Our target is a single-stranded DNA-binding protein from Bacteroidota.

Target sequence: MKTLNNTVRLIGNLGFDPEVREIAKGRKVARISVATNESYTNAAGEKVTDTQWHTVVAWGRIADQVEMMLSKGSPVMVEGRLVHRSYAGKDGVKRHITEVVLSDFKVIAFNKRDEQAEARTAA

Starting minibinder sequence: DEAEELMGIMYDFVFGLAEYSERAARLIERYVERLEERGLELTEEGARELLRENPELFREVREALQ

Folding the sequences together gives this model.
Amino acid sequence: MKTLNNTVRLIGNLGFDPEVREIAKGRKVARISVATNESYTNAAGEKVTDTQWHTVVAWGRIADQVEMMLSKGSPVMVEGRLVHRSYAGKDGVKRHITEVVLSDFKVIAFNKRDEQAEARTAA
Amino acid sequence: DEAEELMGIMYDFVFGLAEYSERAARLIERYVERLEERGLELTEEGARELLRENPELFREVREALQ
Repeated sequence: MKTLNNTVRLIGNLGFDPEVREIAKGRKVARISVATNESYTNAAGEKVTDTQWHTVVAWGRIADQVEMMLSKGSPVMVEGRLVHRSYAGKDGVKRHITEVVLSDFKVIAFNKRDEQAEARTAA
Repeated sequence: DEAEELMGIMYDFVFGLAEYSERAARLIERYVERLEERGLELTEEGARELLRENPELFREVREALQ
């Protein structure tokens, strides 16, 4: 269950097929990269698209669903919590990672109807 | 806390970001098995609960990393 203090919702597309690893019999973890695009008009009147990439990690049964339902390019809404941590790489250098630990996701139908009266975005 | 650190260690092990000894790898796998035996989810909350009951497990994993 996600907390009110740490909740992230991202809407975007997968950059590549989910990377899925099996930790133990039937226990999987999935890693996906979600691209978010934000468009705005700058002071010069030019339309600009800002693309950011987010690492999302799914543990447990949600990882199974990610593997089954998502592939490169899939339009998705993800919800989870933001995690910052560090690790020592194979070369011994400390590195920092920011990721979203997935609580829920939904596949979105982008090219169908974004103007549906009920939903601002897929929930 | 130790549960957050353990989940990070598992992530790093599974995705090949760091190298772990055979002993550390077996302890990590044993941790996952114990979660399953207890009906706990493979999550930070599940880790916290298991470590509360088995405090020496985390220490053993950390020692095996050295």

Every structure and outcome here is a computed prediction, with no experiment to confirm it.

We begin with V14A in the binder's first helix and L17Y in the following loop. Neither old residue has reliable contacts, because the starting design cannot be placed with confidence. Swap these in and we get a stronger predicted binder, which becomes our baseline. Ala14 rests against the target's Arg21 and Ile23, while Tyr17 grazes its Arg31 and Tyr87. The smaller side chain may let the helix sit closer, but either edit could be responsible.

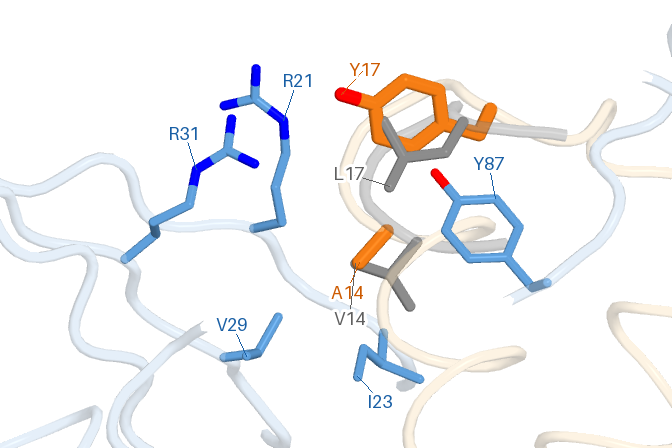
V14A and L17Y beside target Arg21, Ile23, Arg31 and Tyr87, with old side chains gray, new ones orange and target residues blue. Here and below, any dashes link polar atoms that lie close in one sampled model; the text counts only contacts that most of the models share.

Next come M7E, M10Y, D12W and R48V. Both methionines lean on the target's Trp59, Met10 also meets its Ile23, and Asp12 skims its Arg85 and Tyr87. Binder Arg48 has no steady partner. Binding-wise, the variant is predicted to be severely impaired, and we drop it. No reliable placement remains. Putting charge and bulk against a hydrophobic patch is a plausible cause.

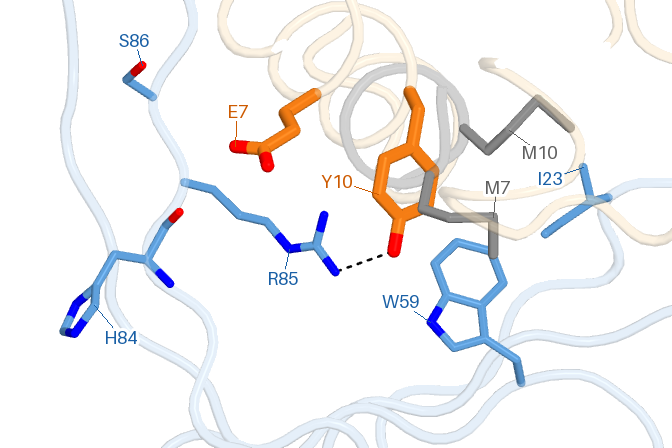
M10Y and M7E with target Ile23 and Trp59.

The third step is E41D, in a binder loop. Glu41 lies against the target's Arg61, forming a salt bridge and a hydrogen bond to its backbone. Per the model, E41D probably boosts affinity, and we keep it. Asp41 gives up the salt bridge, retains the backbone bond and nestles against target Gly60 as well as Arg61. A snug fit seems to matter more here than the charge pair.

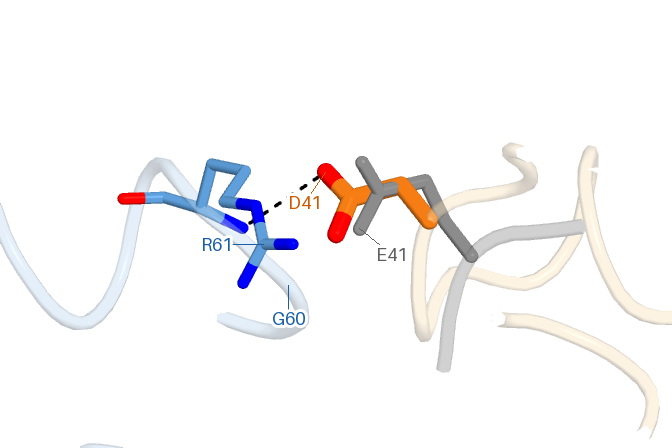
E41D with target Gly60 and Arg61.

Now take E4D, D12N, V32Y and E44R. Binder Glu4 and Glu44 form salt bridges with target Arg81, Asp12 pairs with target Arg85, and Val32 sits against target Ala24 and Arg27. If these are introduced, binding is expected to weaken sharply, so the baseline stays. The pose becomes uncertain. Disturbed charge pairs or crowding by tyrosine could each explain that.

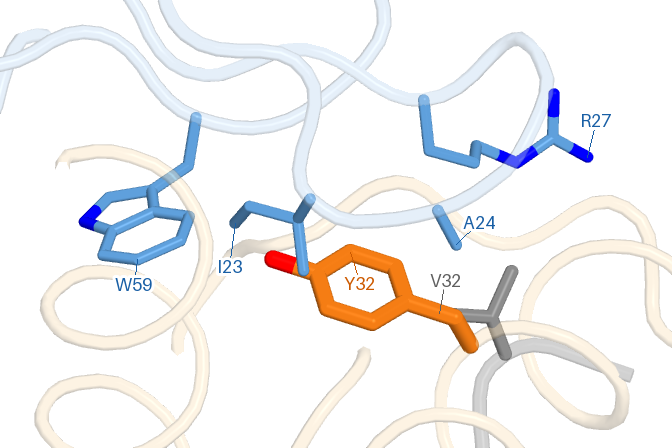
V32Y overlaid on the baseline's pose, with target Ala24, Arg27 and Trp59.

Step five combines D41E with E45D. Asp41 holds the target's Gly60 and Arg61, and Glu45 touches the target's Met1 and hydrogen-bonds to its backbone. Make both swaps and the binder ends up weaker in the prediction, so we keep neither. Glu41 only brushes its partners, and Asp45 has no lasting contact. This agrees with a preference for aspartate at 41, although the shortening at 45 may contribute.

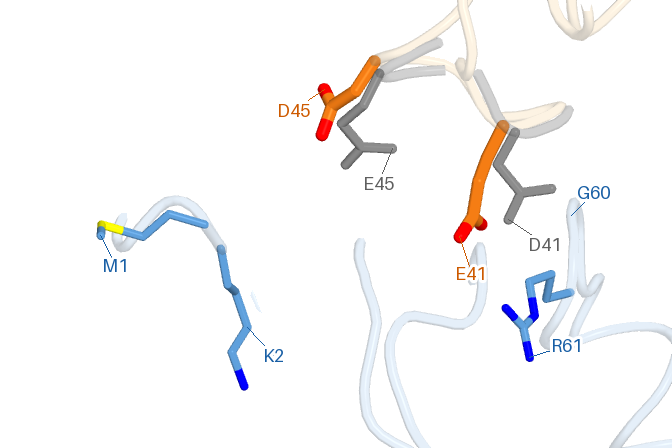
D41E and E45D with target Met1, Gly60 and Arg61.

We turn to Y17D and E45S. In the current baseline, Tyr17 hydrogen-bonds to target Arg31 and lies against target Tyr87, while Glu45 reaches target Met1. Predicted binding is badly impaired, and the pair is discarded. The model cannot settle on a complex. Aspartate could in principle pair with arginine, but it lacks tyrosine's reach and ring, which may be the greater loss.

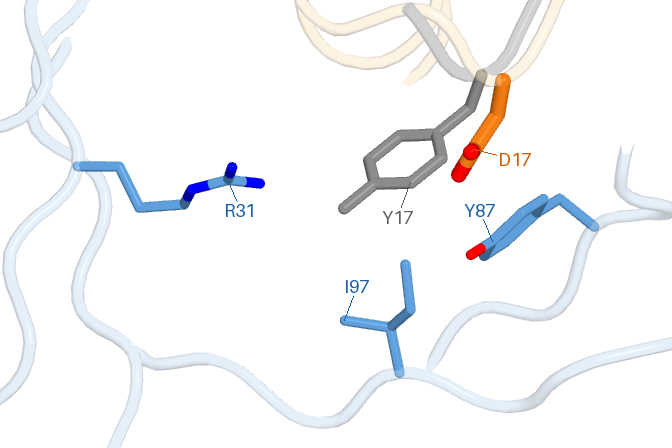
Y17D overlaid on the baseline's pose, with target Arg31, Tyr87 and Ile97.

Then we have E4R and A14G, both in the first helix. Glu4 pairs with the target's Arg81, and Ala14 touches its Ile23. Per the model, these probably lower affinity a great deal, so we move on without them. There is no dependable pose to inspect. Arginine would face a like charge, while glycine removes a methyl group and tends to destabilize helices; this step cannot separate the two.

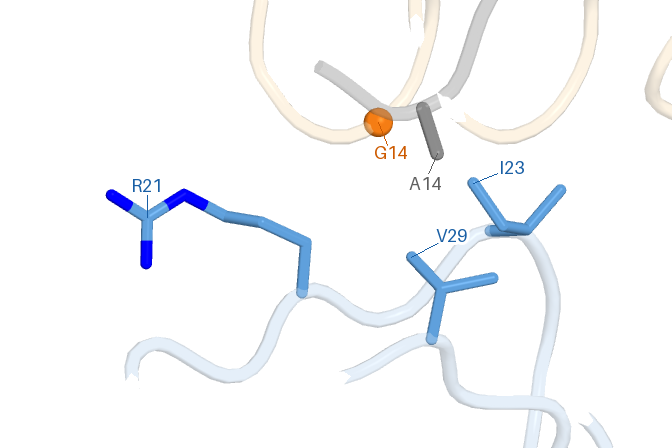
A14G with target Arg21, Ile23 and Val29.

Step eight is A14V with E29D. Ala14 meets target Ile23, and Glu29, in the second helix, meets target Ala24. With these introduced, binding is predicted to weaken, and the baseline holds. Val14 touches the target's Arg21, Ile23 and Val29, but Asp29 only skims its Ile23 and Ala24, and binder Glu45 lets go of target Met1. Valine may be wedging the helix outward, though E29D could share the blame.

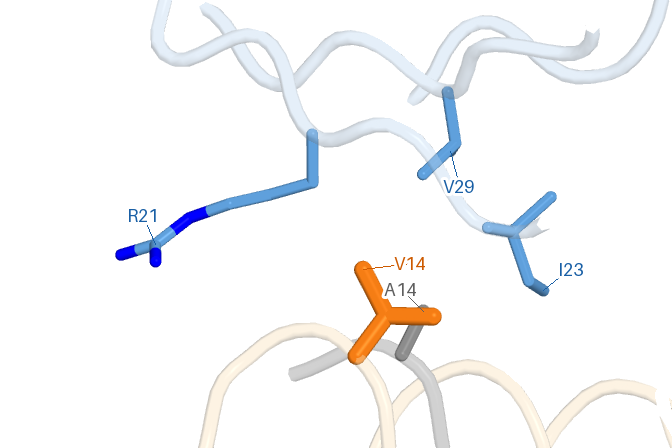
A14V with target Arg21, Ile23 and Val29.

Consider D12L, F15W, E36D and E44G. Binder Asp12, Glu36 and Glu44 form salt bridges with target Arg85, Arg27 and Arg81, respectively, and Phe15 lies across target Arg21, Val29 and Arg31. Swap in all four and the modelled binder ends up far weaker, so we set it aside. It has no trustworthy placement. Tryptophan may be too large for that site, or the lost charges may matter.

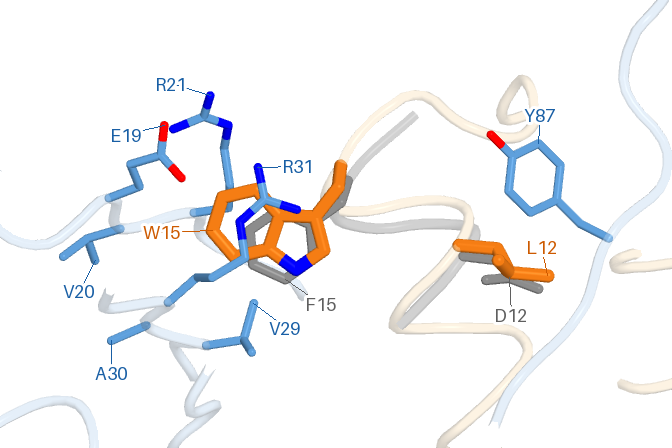
F15W and D12L with target Arg21, Val29, Arg31 and Tyr87.

Step ten is a single edit, M10I, where the methionine rests on target Trp59. Binding-wise, the variant is computed to be heavily impaired, and Met10 stays. The pose is no longer well defined. Both residues are hydrophobic, so shape is the likely issue: methionine is slender and flexible, whereas isoleucine branches beside the backbone. That would also fit the earlier variant with bulky tyrosine here.

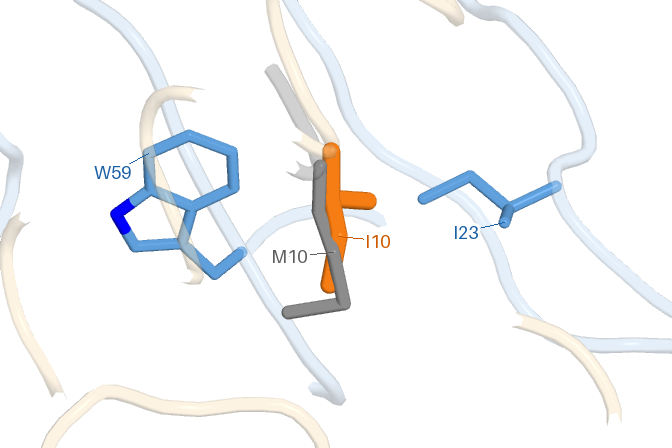
M10I with target Ile23 and Trp59.

Now we pair F15W with Y17S. Phe15 covers the target's Arg21, Val29 and Arg31, and Tyr17 engages its Arg31 and Tyr87. The model suggests a steep fall in affinity, and neither edit is kept. Again it finds no convincing arrangement. Enlarging one ring and removing the other probably upsets the fit around target Arg31.

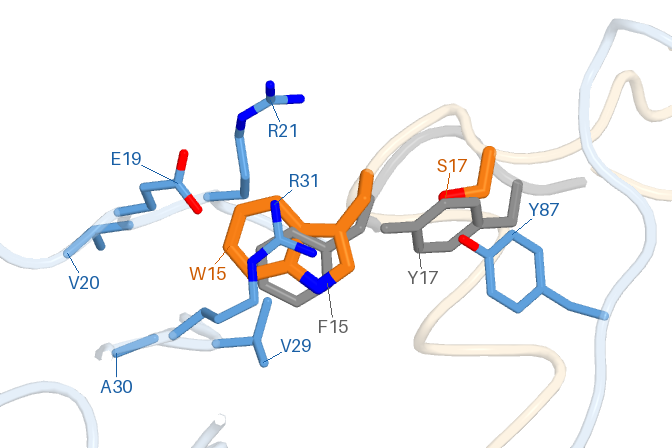
F15W and Y17S with target Arg21, Val29, Arg31 and Tyr87.

Step twelve brings D12L, A18I, E36D and T43D. Asp12 pairs with target Arg85, Ala18 has no steady contact, Glu36 lies along and pairs with target Arg27, and Thr43 touches target Trp59. If these are introduced, predicted binding improves greatly, and this is our new baseline.

Leu12 and Ile18 both settle against target Tyr87, with Leu12 also against Arg85. Asp36 keeps the salt bridge, and Asp43 only grazes Trp59. Binder Leu40 gains a backbone hydrogen bond to target Arg27, and Leu42 now contacts it too, while Tyr11 loses target Arg85 and Glu99. Hydrophobic cover for Tyr87 is an attractive explanation, though no edit is isolated. Since D12L and E36D also appeared in step nine, suspicion there shifts toward F15W and E44G.

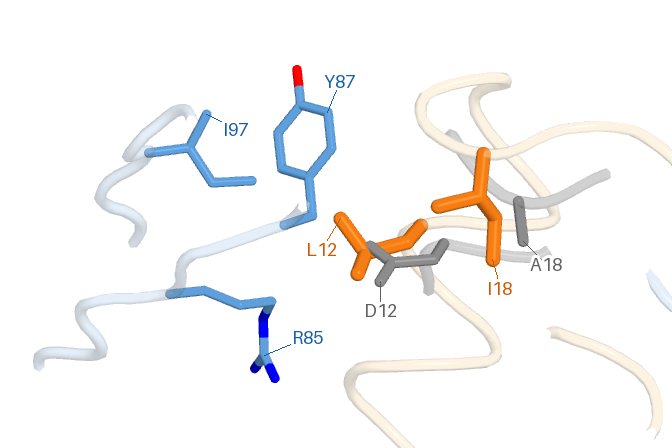
D12L and A18I with target Arg85, Tyr87 and Ile97.

Next are E4R and Y11A. Glu4 pairs with target Arg81, while Tyr11 hydrogen-bonds to target Arg31 and lies against that residue, Val57 and Trp59. Swap them in and we have a weaker predicted binder, which we leave behind. Arg4 sits close to Arg81's like charge, and Ala11 reaches only Trp59. Either repulsion or the missing ring could be the cause.

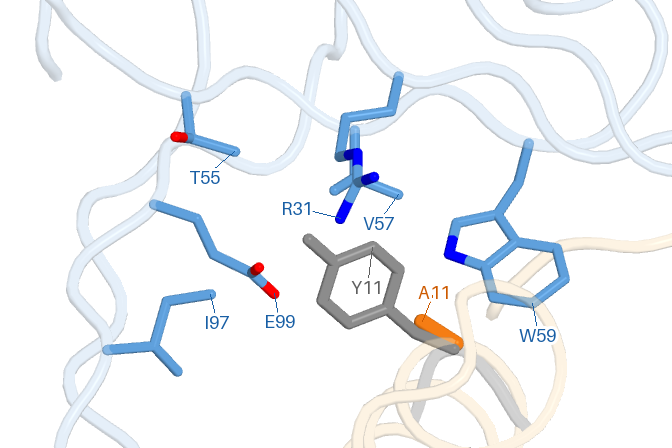
Y11A with target Arg31, Val57 and Trp59.

What about E4R alone, replacing the glutamate that pairs with target Arg81? Predicted binding is essentially unchanged, and the baseline stays. Arg4 still touches Arg81 despite the charge, and binder Glu19 picks up target Lys90. This salt bridge looks dispensable, perhaps because it is exposed near the helix end. That points toward A14G in step seven, although the baseline differed then.

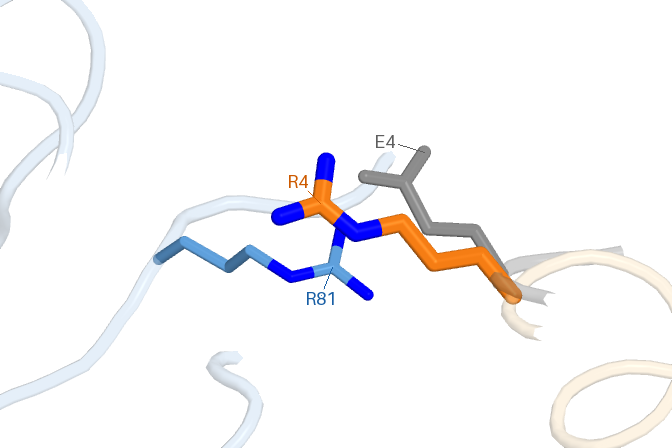
E4R with target Arg81.

Now Y11A alone removes the ring that meets target Arg31, Val57 and Trp59. Per the model, it probably lowers affinity, so Tyr11 remains. Alanine keeps only Trp59, and new contacts from binder Phe15 to target Ala30 and from Tyr17 to target Arg31 do not compensate. Losing the ring and its hydrogen bond likely accounts for step thirteen as well.

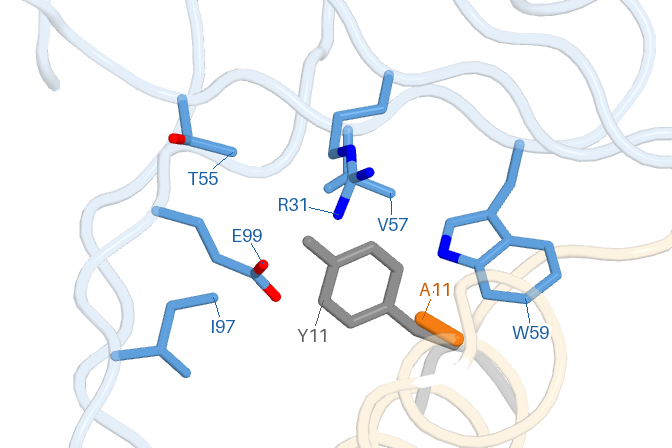
Y11A with target Arg31, Val57, Trp59 and Glu99.

Step sixteen combines Y11W, F15I, L42Y and E44R. Tyr11 and Phe15 flank target Arg31, Leu42 touches target Arg27 and Trp59 and bonds backbone to backbone with Gly60, and Glu44 pairs with target Arg81. With these introduced, binding is expected to weaken drastically, and we reject the set. No credible pose emerges. Reshaping several fitted side chains while reversing a charge leaves the cause open.

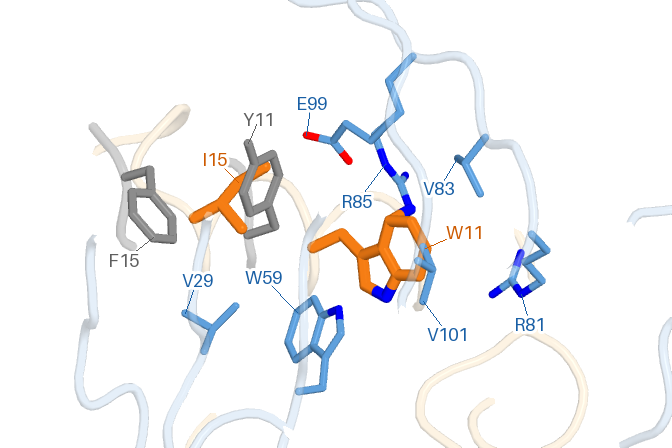
Y11W and F15I with target Val29, Trp59, Arg85 and Glu99.

We come to F15N and E33K. Phe15 spans the target's Glu19, Arg21, Val29 and Arg31, and Glu33 forms a salt bridge with its Lys25. Swap in these two and the binder is predicted to be much weaker, so the baseline stands. Its placement turns unreliable. Asparagine cannot supply phenylalanine's broad nonpolar face, and lysine would confront another lysine; both may contribute.

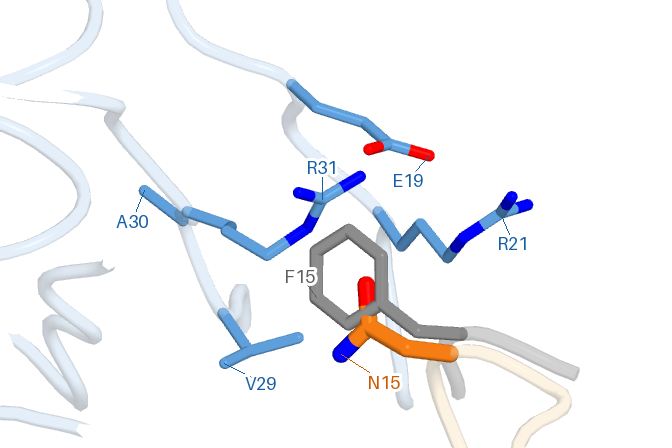
F15N with target Glu19, Arg21, Val29 and Arg31.

The best design overall comes from step twelve, carrying D12L, V14A, L17Y, A18I, E36D, E41D and T43D. It is predicted to bind far better than the start, with a confidently modelled interface.

Final sequence: DEAEELMGIMYLFAFGYIEYSERAARLIERYVERLDERGLDLDEEGARELLRENPELFREVREALQ

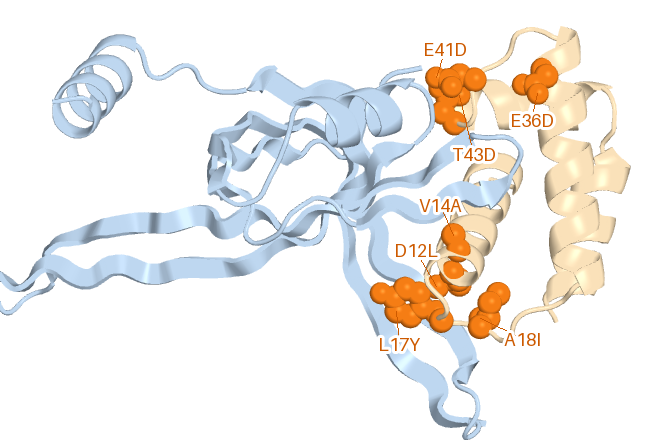
The final complex, with the target pale blue, the binder pale orange and side chains that differ from the start as orange spheres.

So what does this target want? The predictions favor aromatic and hydrophobic side chains laid across its strands: binder Tyr11, Phe15 and Tyr17 around target Arg31, with both tyrosines hydrogen-bonding to it, Leu12 and Ile18 against target Tyr87, and Met7 and Leu42 against target Trp59. They also favor flexible methionine at binder position 10 and, less directly, small alanine at 14.

Along the edge, they favor short Asp41 by target Gly60 and Arg61, with backbone hydrogen bonds from binder Leu40 and Leu42. Acidic residues at 33, 36 and 44 complement target Lys25, Arg27 and Arg81, though none is tested alone, and the charge at 4 appears negotiable.

The clearest things to avoid, by these predictions, are isoleucine at 10 and losing the ring at 11. On evidence from combined edits, the same caution applies to glycine or valine at 14, replacing Phe15, and small polar residues at 17.